The target was the thiamin pyrophosphokinase-like substrate-binding domain-containing protein of Helicobacter pylori.

Target sequence: MLETPFTLPSFKGEQISLFSLDFKAQFTSKNLKYPLKNLRLKTLFSGSLNEATDSFFSLSSEPKSVVLVYQKFL

Starting antibody Fv, numbered sequentially along each chain: VH: QVQLVQSGAEVKKPGASVKLSCKASGFILSIRTISWVRQAPGQGLEWMGEILPALGRINYAQKFQGRVTITADTSTSTAYMELSSLRSEDTAVYYCARQDALLIRFPTNHLTGDLGSWGQGTLVTVSS VL: DIQMTQSPSSLSASVGDKVTITCHASQGIYILLAWYQQKPGKAPKPLIYAASILQSGVPSRFSGGGSGADYTLTISSLQPEDFATYYCQQYYSLPLTFGQGTKVEIK

This is the structural model for those sequences.
Amino acid sequence: MLETPFTLPSFKGEQISLFSLDFKAQFTSKNLKYPLKNLRLKTLFSGSLNEATDSFFSLSSEPKSVVLVYQKFL
Amino acid sequence: QVQLVQSGAEVKKPGASVKLSCKASGFILSIRTISWVRQAPGQGLEWMGEILPALGRINYAQKFQGRVTITADTSTSTAYMELSSLRSEDTAVYYCARQDALLIRFPTNHLTGDLGSWGQGTLVTVSS
Amino acid sequence: DIQMTQSPSSLSASVGDKVTITCHASQGIYILLAWYQQKPGKAPKPLIYAASILQSGVPSRFSGGGSGADYTLTISSLQPEDFATYYCQQYYSLPLTFGQGTKVEIK
Repeated sequence: MLETPFTLPSFKGEQISLFSLDFKAQFTSKNLKYPLKNLRLKTLFSGSLNEATDSFFSLSSEPKSVVLVYQKFL
Repeated sequence: QVQLVQSGAEVKKPGASVKLSCKASGFILSIRTISWVRQAPGQGLEWMGEILPALGRINYAQKFQGRVTITADTSTSTAYMELSSLRSEDTAVYYCARQDALLIRFPTNHLTGDLGSWGQGTLVTVSS
Repeated sequence: DIQMTQSPSSLSASVGDKVTITCHASQGIYILLAWYQQKPGKAPKPLIYAASILQSGVPSRFSGGGSGADYTLTISSLQPEDFATYYCQQYYSLPLTFGQGTKVEIK
């Protein structure tokens, strides 16, 4: 069963780094400059540099997994 | 520059309460998790709790549940921590810190992270 | 709760020595581990996140590693400014928990 997308508060232009801990999972996003569309993140750093396009962005996975989201930069 | 500037030292008697402030600048407070961490003299670091204001998300360490209240005023970019029923063992330096990472664990959506920016600390002394 | 145990609790070393500090978690934490440096009277300074990624401005003599439940911080050639207490911290689950600290002293 597909899980409900998780929505994170942000701001337009926020730099977003994504790191997958489950290299088989596919990720789908909303409101990222470089959209994820059923995308596997094959290495810890391979999908890392992205950018929020609105005051929020969303992520979901198939199958269930764990993703690390870094909002380190101003 | 990201900065967290904390309120000044406090001296309290046992049984009193203390409310500490942590003023944030250089980032939008409402969209970041702020944690409170304390350190008793000569001791290690102890996480007390956190707030993510935009999601209304507040978590407390079980040890402090019922005595700690963490809030934020986004209009003044200030987080607060109030600790009640103070005891001598609550004598410590209290830090606020901004969480840099969000671990998203599907399906539970647990949110955790490392503490990438720290305030200067506030000494609270509890003595008779 | 995930308990973090550092080894050693303290060590003495000379400038130029290689120093290794270990951190053991009571369960696997999937590289979700940070290291902090703290000097007396100061707030902890972040050094490393995600077990191995250096914070901005941290000298390359610092490195981190490990997986599962066992992690290390290495200082390849100790400098006078590195005498401090070091803490690990897991962020796999709440409550966030820290190791008890490792004091690195001059020999």

All structures and effects described here were computed, and none was measured by experiment.

## Design 1

Heavy-chain aspartate 100 was mutated to serine, heavy-chain leucine 111 to lysine and light-chain leucine 32 to aspartate. The starting design, which served as the first reference, had no reliable binding pose, so the original residues had no assignable contacts. The variant's affinity was estimated to be lower than that of the reference. It also lacked a reliable pose, leaving the decline unexplained.

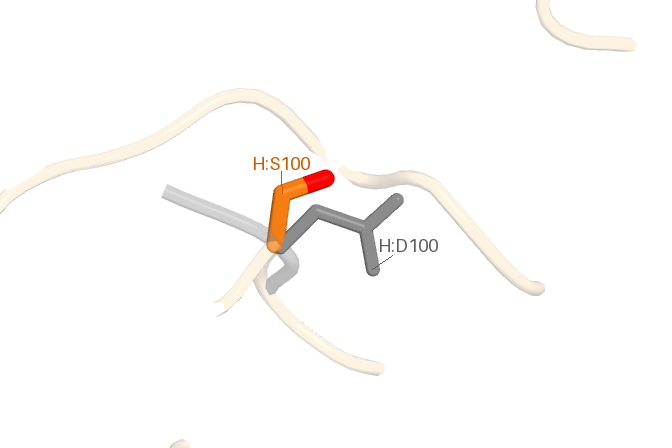
Heavy-chain aspartate 100 to serine, with the old binder overlaid on the new pose and no target residue near enough to draw; close-ups show old side chains in gray, new ones in orange and target residues in blue. Here and below, any dashes link polar atoms that lie close in one sampled model; some don't hold up in repeat predictions, and the text doesn't count them.

## Design 2

Heavy-chain proline 107 was changed to serine, heavy-chain aspartate 114 to threonine and light-chain leucine 32 to valine, again with no known contacts. The predicted outcome was a loss of affinity. No dependable pose emerged to suggest why, and the mutations were dropped.

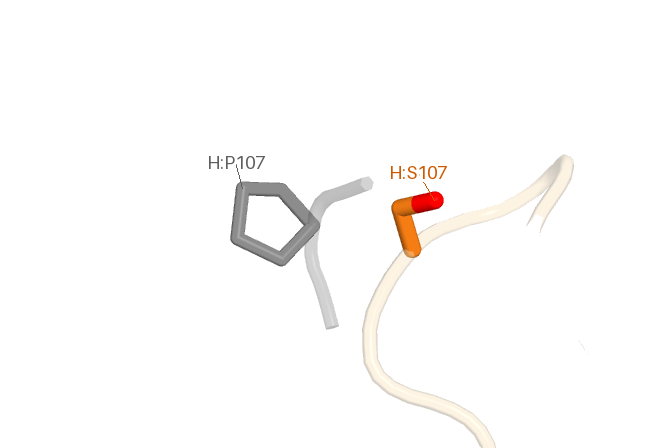
Heavy-chain proline 107 to serine, with the old binder overlaid on the new pose and no target residue within range.

## Design 3

The only mutation was heavy-chain arginine 32 to histidine, in CDR-H1, whose contacts were undefined. The model estimated that it diminished binding, and the reference stayed. The pose remained uncertain, although the result suggested that arginine's length or positive charge was useful.

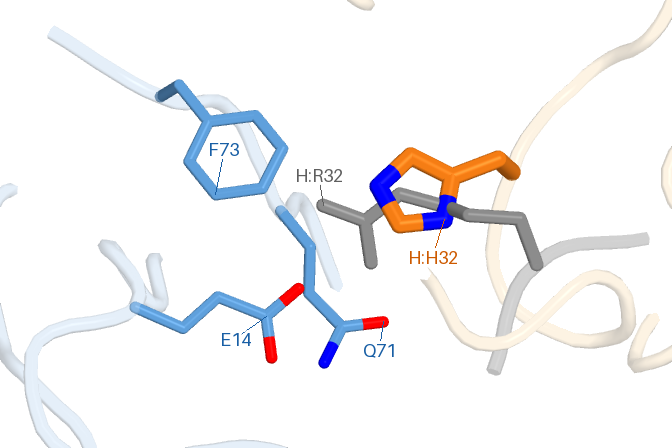
Heavy-chain arginine 32 to histidine, with target Glu14, Gln71 and Phe73.

## Design 4

Heavy-chain proline 107 became glutamine, heavy-chain histidine 110 became serine and light-chain tyrosine 91 became phenylalanine. None had established contacts. Predicted affinity stood above that of the reference, and this design replaced it.

A credible pose now appeared. In CDR-H3, Gln107 lay against target Lys64 and Ser65 and hydrogen-bonded to the Lys64 backbone, while Ser110 grazed target Phe6. Light-chain Phe91 packed against target Leu68. Removing proline may have freed the loop, and removing tyrosine's hydroxyl may have suited a nonpolar neighbor, but neither effect was isolated.

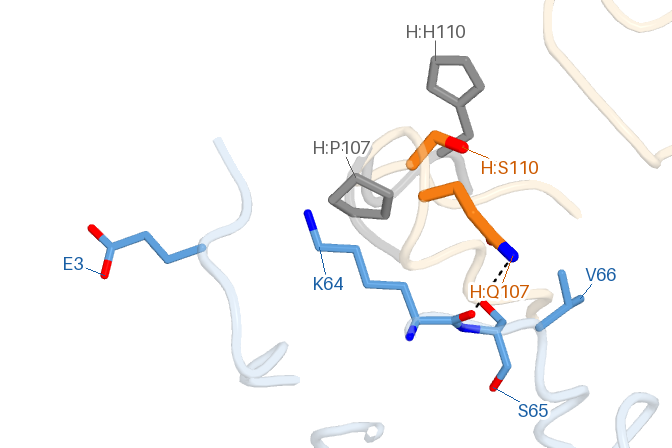
Heavy-chain proline 107 to glutamine and histidine 110 to serine, with target Glu3, Lys64, Ser65 and Val66.

## Design 5

Heavy-chain leucine 111, which rested on target Leu2, Phe6 and Leu8, was mutated to methionine. Light-chain glutamine 55 to tryptophan and serine 56 to asparagine altered residues without persistent contacts. The variant was expected to bind no differently, and it was not kept. Met111 retained only target Phe6, while Trp55 and Asn56 brushed target Tyr70 and Lys72, respectively. Small losses and gains may have canceled.

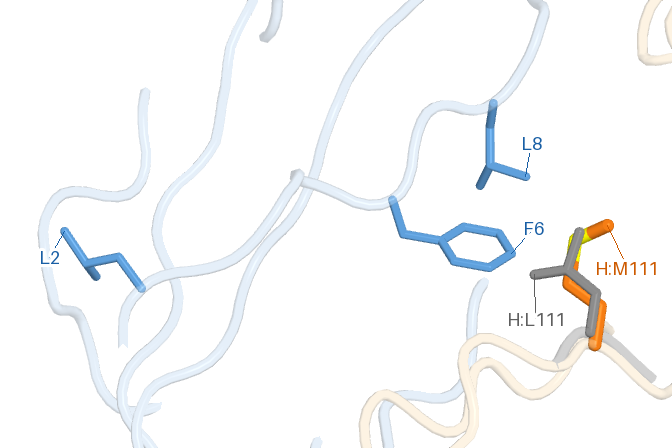
Heavy-chain leucine 111 to methionine, with target Leu2, Phe6 and Leu8.

## Design 6

Light-chain leucine 32, which contacted target Leu21 from CDR-L1, was changed to isoleucine. Affinity was estimated to be higher than that of the reference, and the mutation was carried forward.

Ile32 still met target Leu21, but new contacts formed elsewhere. Heavy-chain Asp100 reached target Lys72, light-chain Ile53 reached target Phe19, and light-chain Gln55 hydrogen-bonded to target Tyr70. Isoleucine has leucine's size but branches nearer the backbone, and this shape may have let the antibody settle more closely.

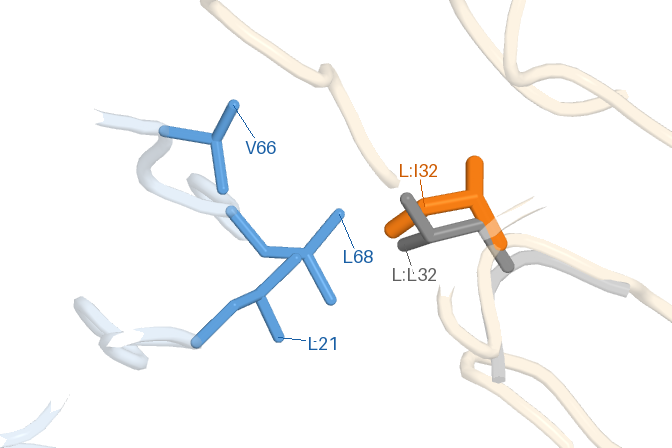
Light-chain leucine 32 to isoleucine, with target Leu21, Val66 and Leu68.

## Design 7

The mutations were heavy-chain isoleucine 28 to leucine, light-chain tyrosine 49 to histidine and light-chain glutamine 55 to asparagine. Ile28 had touched target Phe11, the framework residue Tyr49 had covered target Leu68 and Tyr70, and Gln55 had hydrogen-bonded to target Tyr70 and Lys72.

The prediction was a large loss of affinity, and the design was discarded. No reliable pose remained. The smaller histidine and shorter asparagine could both have weakened the hold on target Tyr70, though their separate effects were unknown.

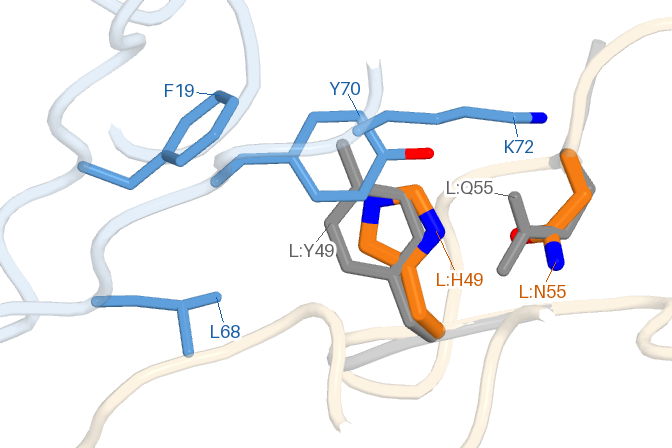
Light-chain tyrosine 49 to histidine and glutamine 55 to asparagine, overlaid on the earlier pose with target Phe19, Leu68, Tyr70 and Lys72.

## Design 8

Heavy-chain isoleucine 31, lying against target Pro9, Ser10 and Phe11, was changed to aspartate. Light-chain isoleucine 32, on target Leu21, became methionine, and light-chain serine 52, with no lasting contact, became valine.

The model estimated that binding was greatly diminished, so the reference stood. The pose became uncertain. One plausible cause was Asp31, since a carboxylate is costly to bury against a largely nonpolar patch, but the other mutations could have contributed.

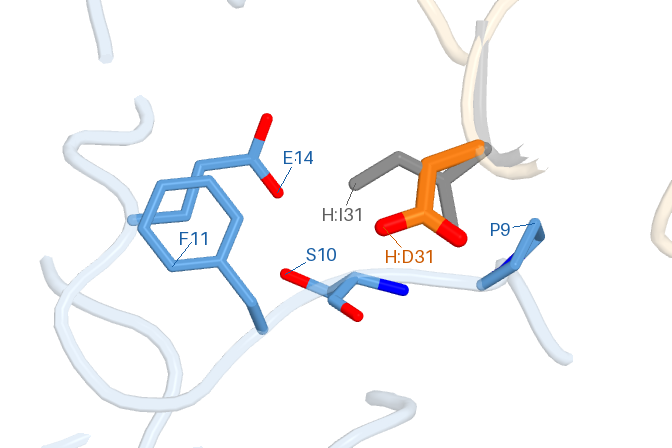
Heavy-chain isoleucine 31 to aspartate, overlaid on the earlier pose with target Pro9, Ser10, Phe11 and Glu14.

## Design 9

Heavy-chain leucine 115 was mutated to phenylalanine, light-chain isoleucine 31 to leucine and light-chain serine 93 to aspartate. Only Ile31 had a stable target contact, with Leu21. Computed affinity rose above that of the reference, and all three mutations were adopted.

Light-chain Leu31 now met target Phe45, Phe115 and Asp93 made no stable contacts, and heavy-chain Asp100 lost its packing against target Lys72. These changes did not clearly explain the gain.

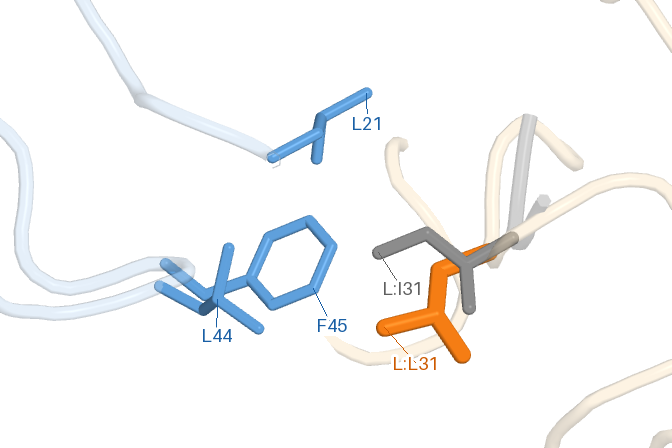
Light-chain isoleucine 31 to leucine, with target Leu21, Leu44 and Phe45.

## Design 10

Heavy-chain glutamine 107 was changed to serine. It had packed against target Lys64 and Ser65 and hydrogen-bonded to the Lys64 backbone. The variant was predicted to bind about as well as the reference, which was retained.

Ser107 lost the hydrogen bond and only skimmed both residues, while heavy-chain Arg57 gained contact with target Phe6. The glutamine's interactions were apparently dispensable or easily offset.

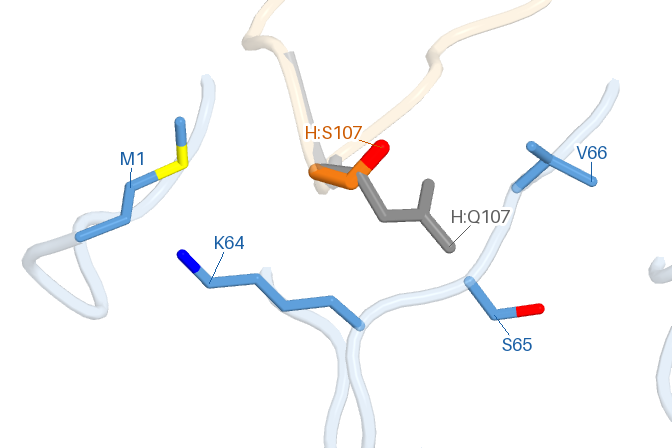
Heavy-chain glutamine 107 to serine, with target Met1, Lys64, Ser65 and Val66.

## Design 11

Light-chain phenylalanine 91, which packed against target Leu68 from CDR-L3, was mutated to serine. Affinity was estimated to be far lower than that of the reference, so phenylalanine stayed.

Ser91 made no sustained contact with the target. Because this mutation was made alone, it tied the loss directly to position 91. A small polar side chain probably left a gap where the ring had shielded the target's leucine from water.

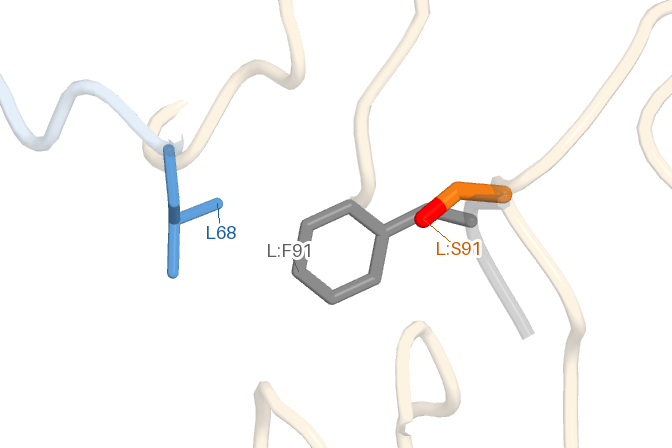
Light-chain phenylalanine 91 to serine, with target Leu68.

## Design 12

Heavy-chain arginine 105 became lysine, heavy-chain phenylalanine 106 became asparagine and light-chain isoleucine 53 became leucine. Arg105 had touched target Val66, and Ile53 target Phe19 and Phe45. Phe106 had nestled among target Phe6, Phe27, Leu59, Ser60, Ser61, Lys64, Ser65 and Val67, with a backbone hydrogen bond to Ser65.

A large loss of affinity was predicted, and the design was set aside. It had no dependable pose. Asparagine at 106 was the least conservative mutation and probably filled the hydrophobic pocket poorly, although it was not tested alone.

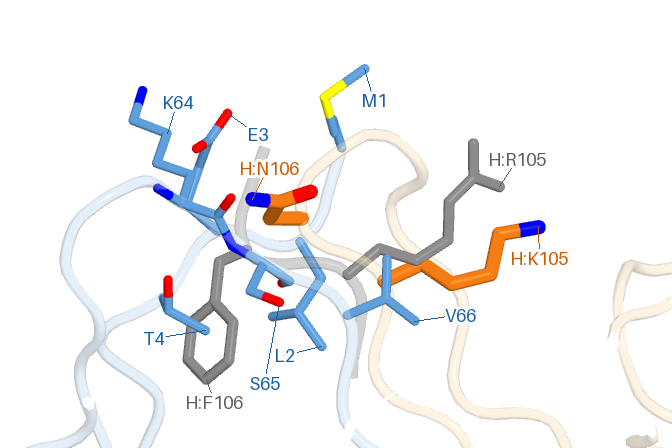
Heavy-chain phenylalanine 106 to asparagine and arginine 105 to lysine, with target residues including Thr4, Lys64, Ser65 and Val66.

## Design 13

Heavy-chain threonine 33, which had no consistent target contact, was changed to valine. The model estimated that binding was essentially unchanged, and the reference was kept. Val33 also made no consistent contact, so exchanging a hydroxyl for a methyl group probably had little to act on.

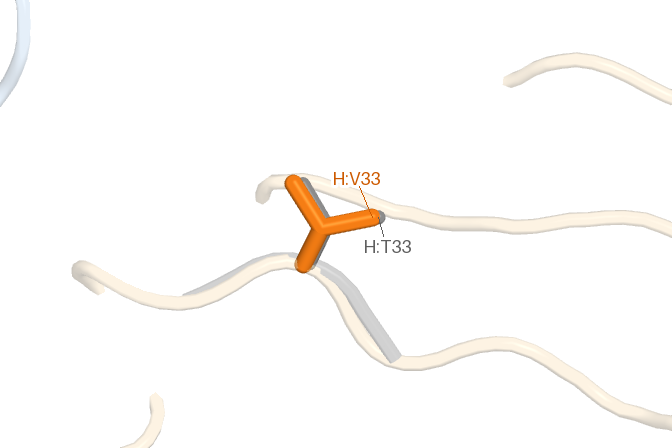
Heavy-chain threonine 33 to valine, with no target residue close enough to draw.

## Design 14

Heavy-chain phenylalanine 106 was mutated to tyrosine, light-chain tyrosine 49 to histidine and light-chain isoleucine 53 to threonine. Phe106 had occupied its pocket, Tyr49 had rested on target Tyr70, and Ile53 on target Phe19 and Phe45.

Predicted affinity fell far below that of the reference, and none of the mutations was retained. The pose could no longer be trusted. Each mutation added polarity at a nonpolar contact, so the loss could not be assigned to the new hydroxyl at 106 alone.

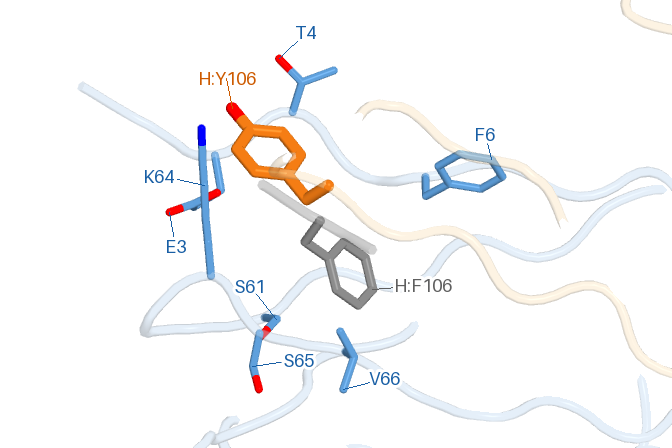
Heavy-chain phenylalanine 106 to tyrosine, overlaid on the earlier pose with target residues including Phe6, Ser61, Lys64 and Ser65.

## Design 15

Heavy-chain isoleucine 28 became proline and heavy-chain asparagine 109 became glutamine; they had touched target Phe11 and Phe6, respectively. Light-chain tyrosine 30, which grazed target Leu21, became lysine, and light-chain leucine 31, on target Phe45, returned to isoleucine. The variant was expected to bind better and became the reference.

Pro28 met target Phe73, and Gln109 kept target Phe6 while hydrogen-bonding to the backbone of target Thr4. Light-chain Ile31 contacted target Leu21 and Leu44, and Lys30 still only brushed Leu21. Heavy-chain Arg57 gained target Phe6, whereas Gln107 lost its hydrogen bond. Glutamine's longer reach at 109 and the rearranged packing may both have helped.

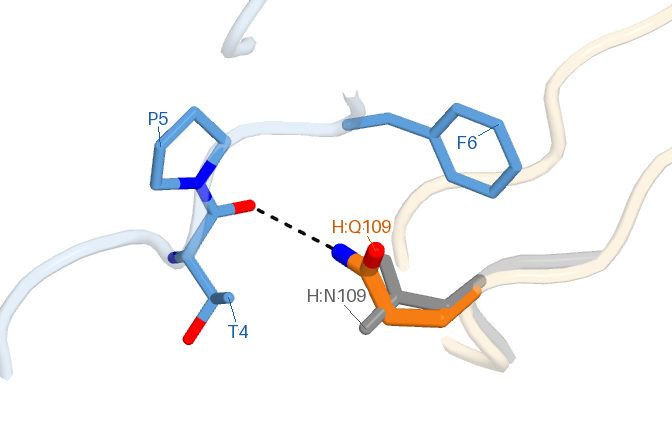
Heavy-chain asparagine 109 to glutamine, with target Thr4, Pro5 and Phe6.

## Design 16

Heavy-chain aspartate 100 was changed to histidine, light-chain isoleucine 32 to tyrosine and light-chain phenylalanine 91 to glutamine. Asp100 had shared a backbone hydrogen bond with target Gln71, while Ile32 and Phe91 had contacted target Leu21 and Leu68, respectively.

Affinity was estimated to be far lower than that of the reference, which stayed in place. No credible pose was found. Losing the ring at 91 may have sufficed, as in design 11, and the bulkier residues at 32 and 100 may have added crowding.

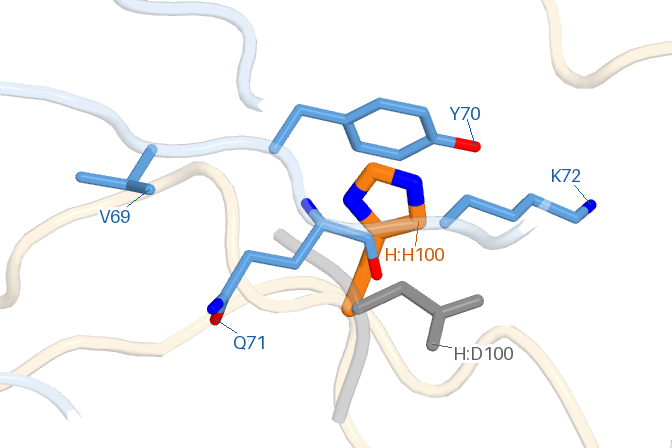
Heavy-chain aspartate 100 to histidine, overlaid on the earlier pose with target Val69, Tyr70, Gln71 and Lys72.

## Design 17

Light-chain lysine 30, in glancing contact with target Leu21, was mutated to methionine. The predicted outcome was no appreciable change in affinity, and lysine was kept. Met30 packed more fully against Leu21, but this probably peripheral contact seemed to add little.

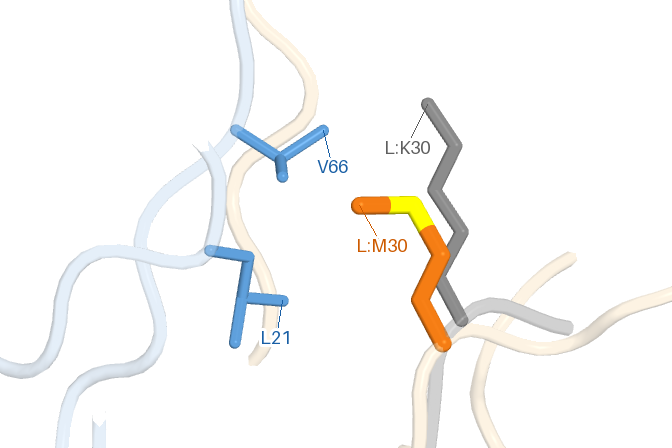
Light-chain lysine 30 to methionine, with target Leu21 and Val66.

## Design 18

The heavy-chain mutations were alanine 54 to leucine, isoleucine 104 to tryptophan and phenylalanine 106 to threonine, joined by light-chain glutamine 55 to leucine. Ala54 had touched target Pro9, Phe106 had filled its pocket, and Gln55 had hydrogen-bonded to target Tyr70. Ile104 had packed among target Phe6, Leu8, Val67 and Val69, pairing its backbone with Val67.

The model estimated that binding was sharply diminished, and the design was rejected. It had no reliable pose. Tryptophan may have overfilled one site and threonine underfilled the next, while leucine at 55 could not form the side-chain hydrogen bond. Their individual costs were unresolved.

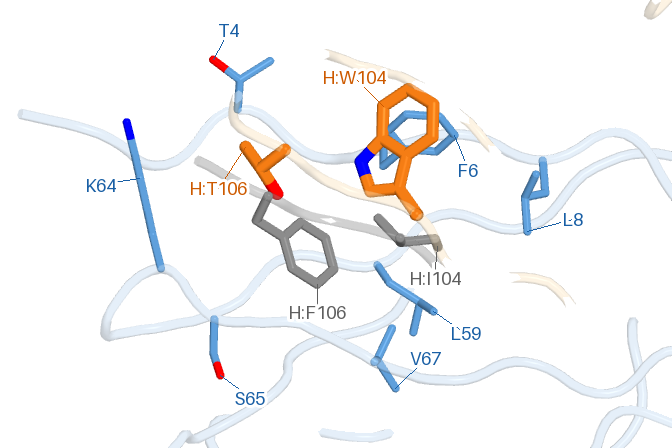
Heavy-chain phenylalanine 106 to threonine and isoleucine 104 to tryptophan, overlaid on the earlier pose with target residues including Phe6, Leu8, Leu59 and Val67.

## What the predictions favored

Design 15 was the best overall, with a confidently modeled interface and far better predicted binding than the start. It carried the new heavy-chain residues Pro28, Gln107, Gln109, Ser110 and Phe115, and light-chain Lys30, Ile32, Phe91 and Asp93.

Final sequence: VH: QVQLVQSGAEVKKPGASVKLSCKASGFPLSIRTISWVRQAPGQGLEWMGEILPALGRINYAQKFQGRVTITADTSTSTAYMELSSLRSEDTAVYYCARQDALLIRFQTQSLTGDFGSWGQGTLVTVSS VL: DIQMTQSPSSLSASVGDKVTITCHASQGIKIILAWYQQKPGKAPKPLIYAASILQSGVPSRFSGGGSGADYTLTISSLQPEDFATYYCQQFYDLPLTFGQGTKVEIK

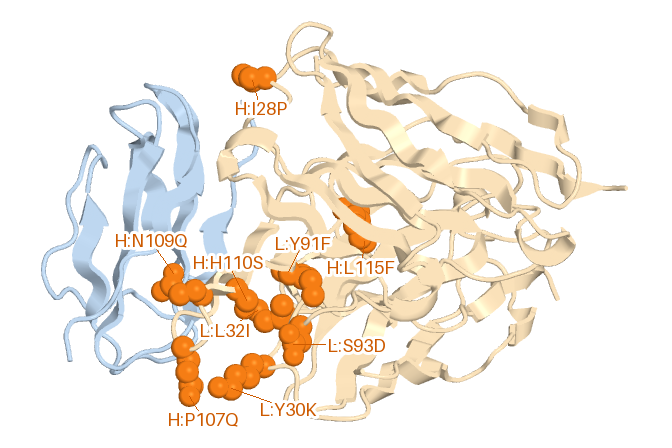
The final complex, with the target in pale blue, the binder in pale orange and side chains that differ from the start as orange spheres.

The predictions favored a CDR-H3 that lay along a target strand, with heavy-chain Asp100, Leu102, Ile104 and Phe106 forming backbone hydrogen bonds to target Gln71, Val69, Val67 and Ser65, respectively. Aliphatic side chains at heavy-chain 102, 104 and 111 covered the patch around target Phe6 and Leu8, and phenylalanine at 106 filled the adjoining pocket. Heavy-chain Ile31 covered target Pro9 to Phe11, and Arg32 formed a salt bridge with target Glu14, which could explain why histidine had fared worse.

On the light chain, the clearest preferences were phenylalanine at 91 against target Leu68 and isoleucine at 32 against target Leu21. With less direct support, the predictions favored hydrophobic residues at 31 and 53 near target Leu44, and Tyr49 and Gln55 to pack against and hydrogen-bond to target Tyr70. Heavy-chain 33 and 107 and light-chain 30 tolerated the mutations tested alone. The changes to avoid were shrinking the hydrophobic anchors, adding polarity or charge to them, and forcing bulk into occupied sites, although most of that evidence came from combined mutations.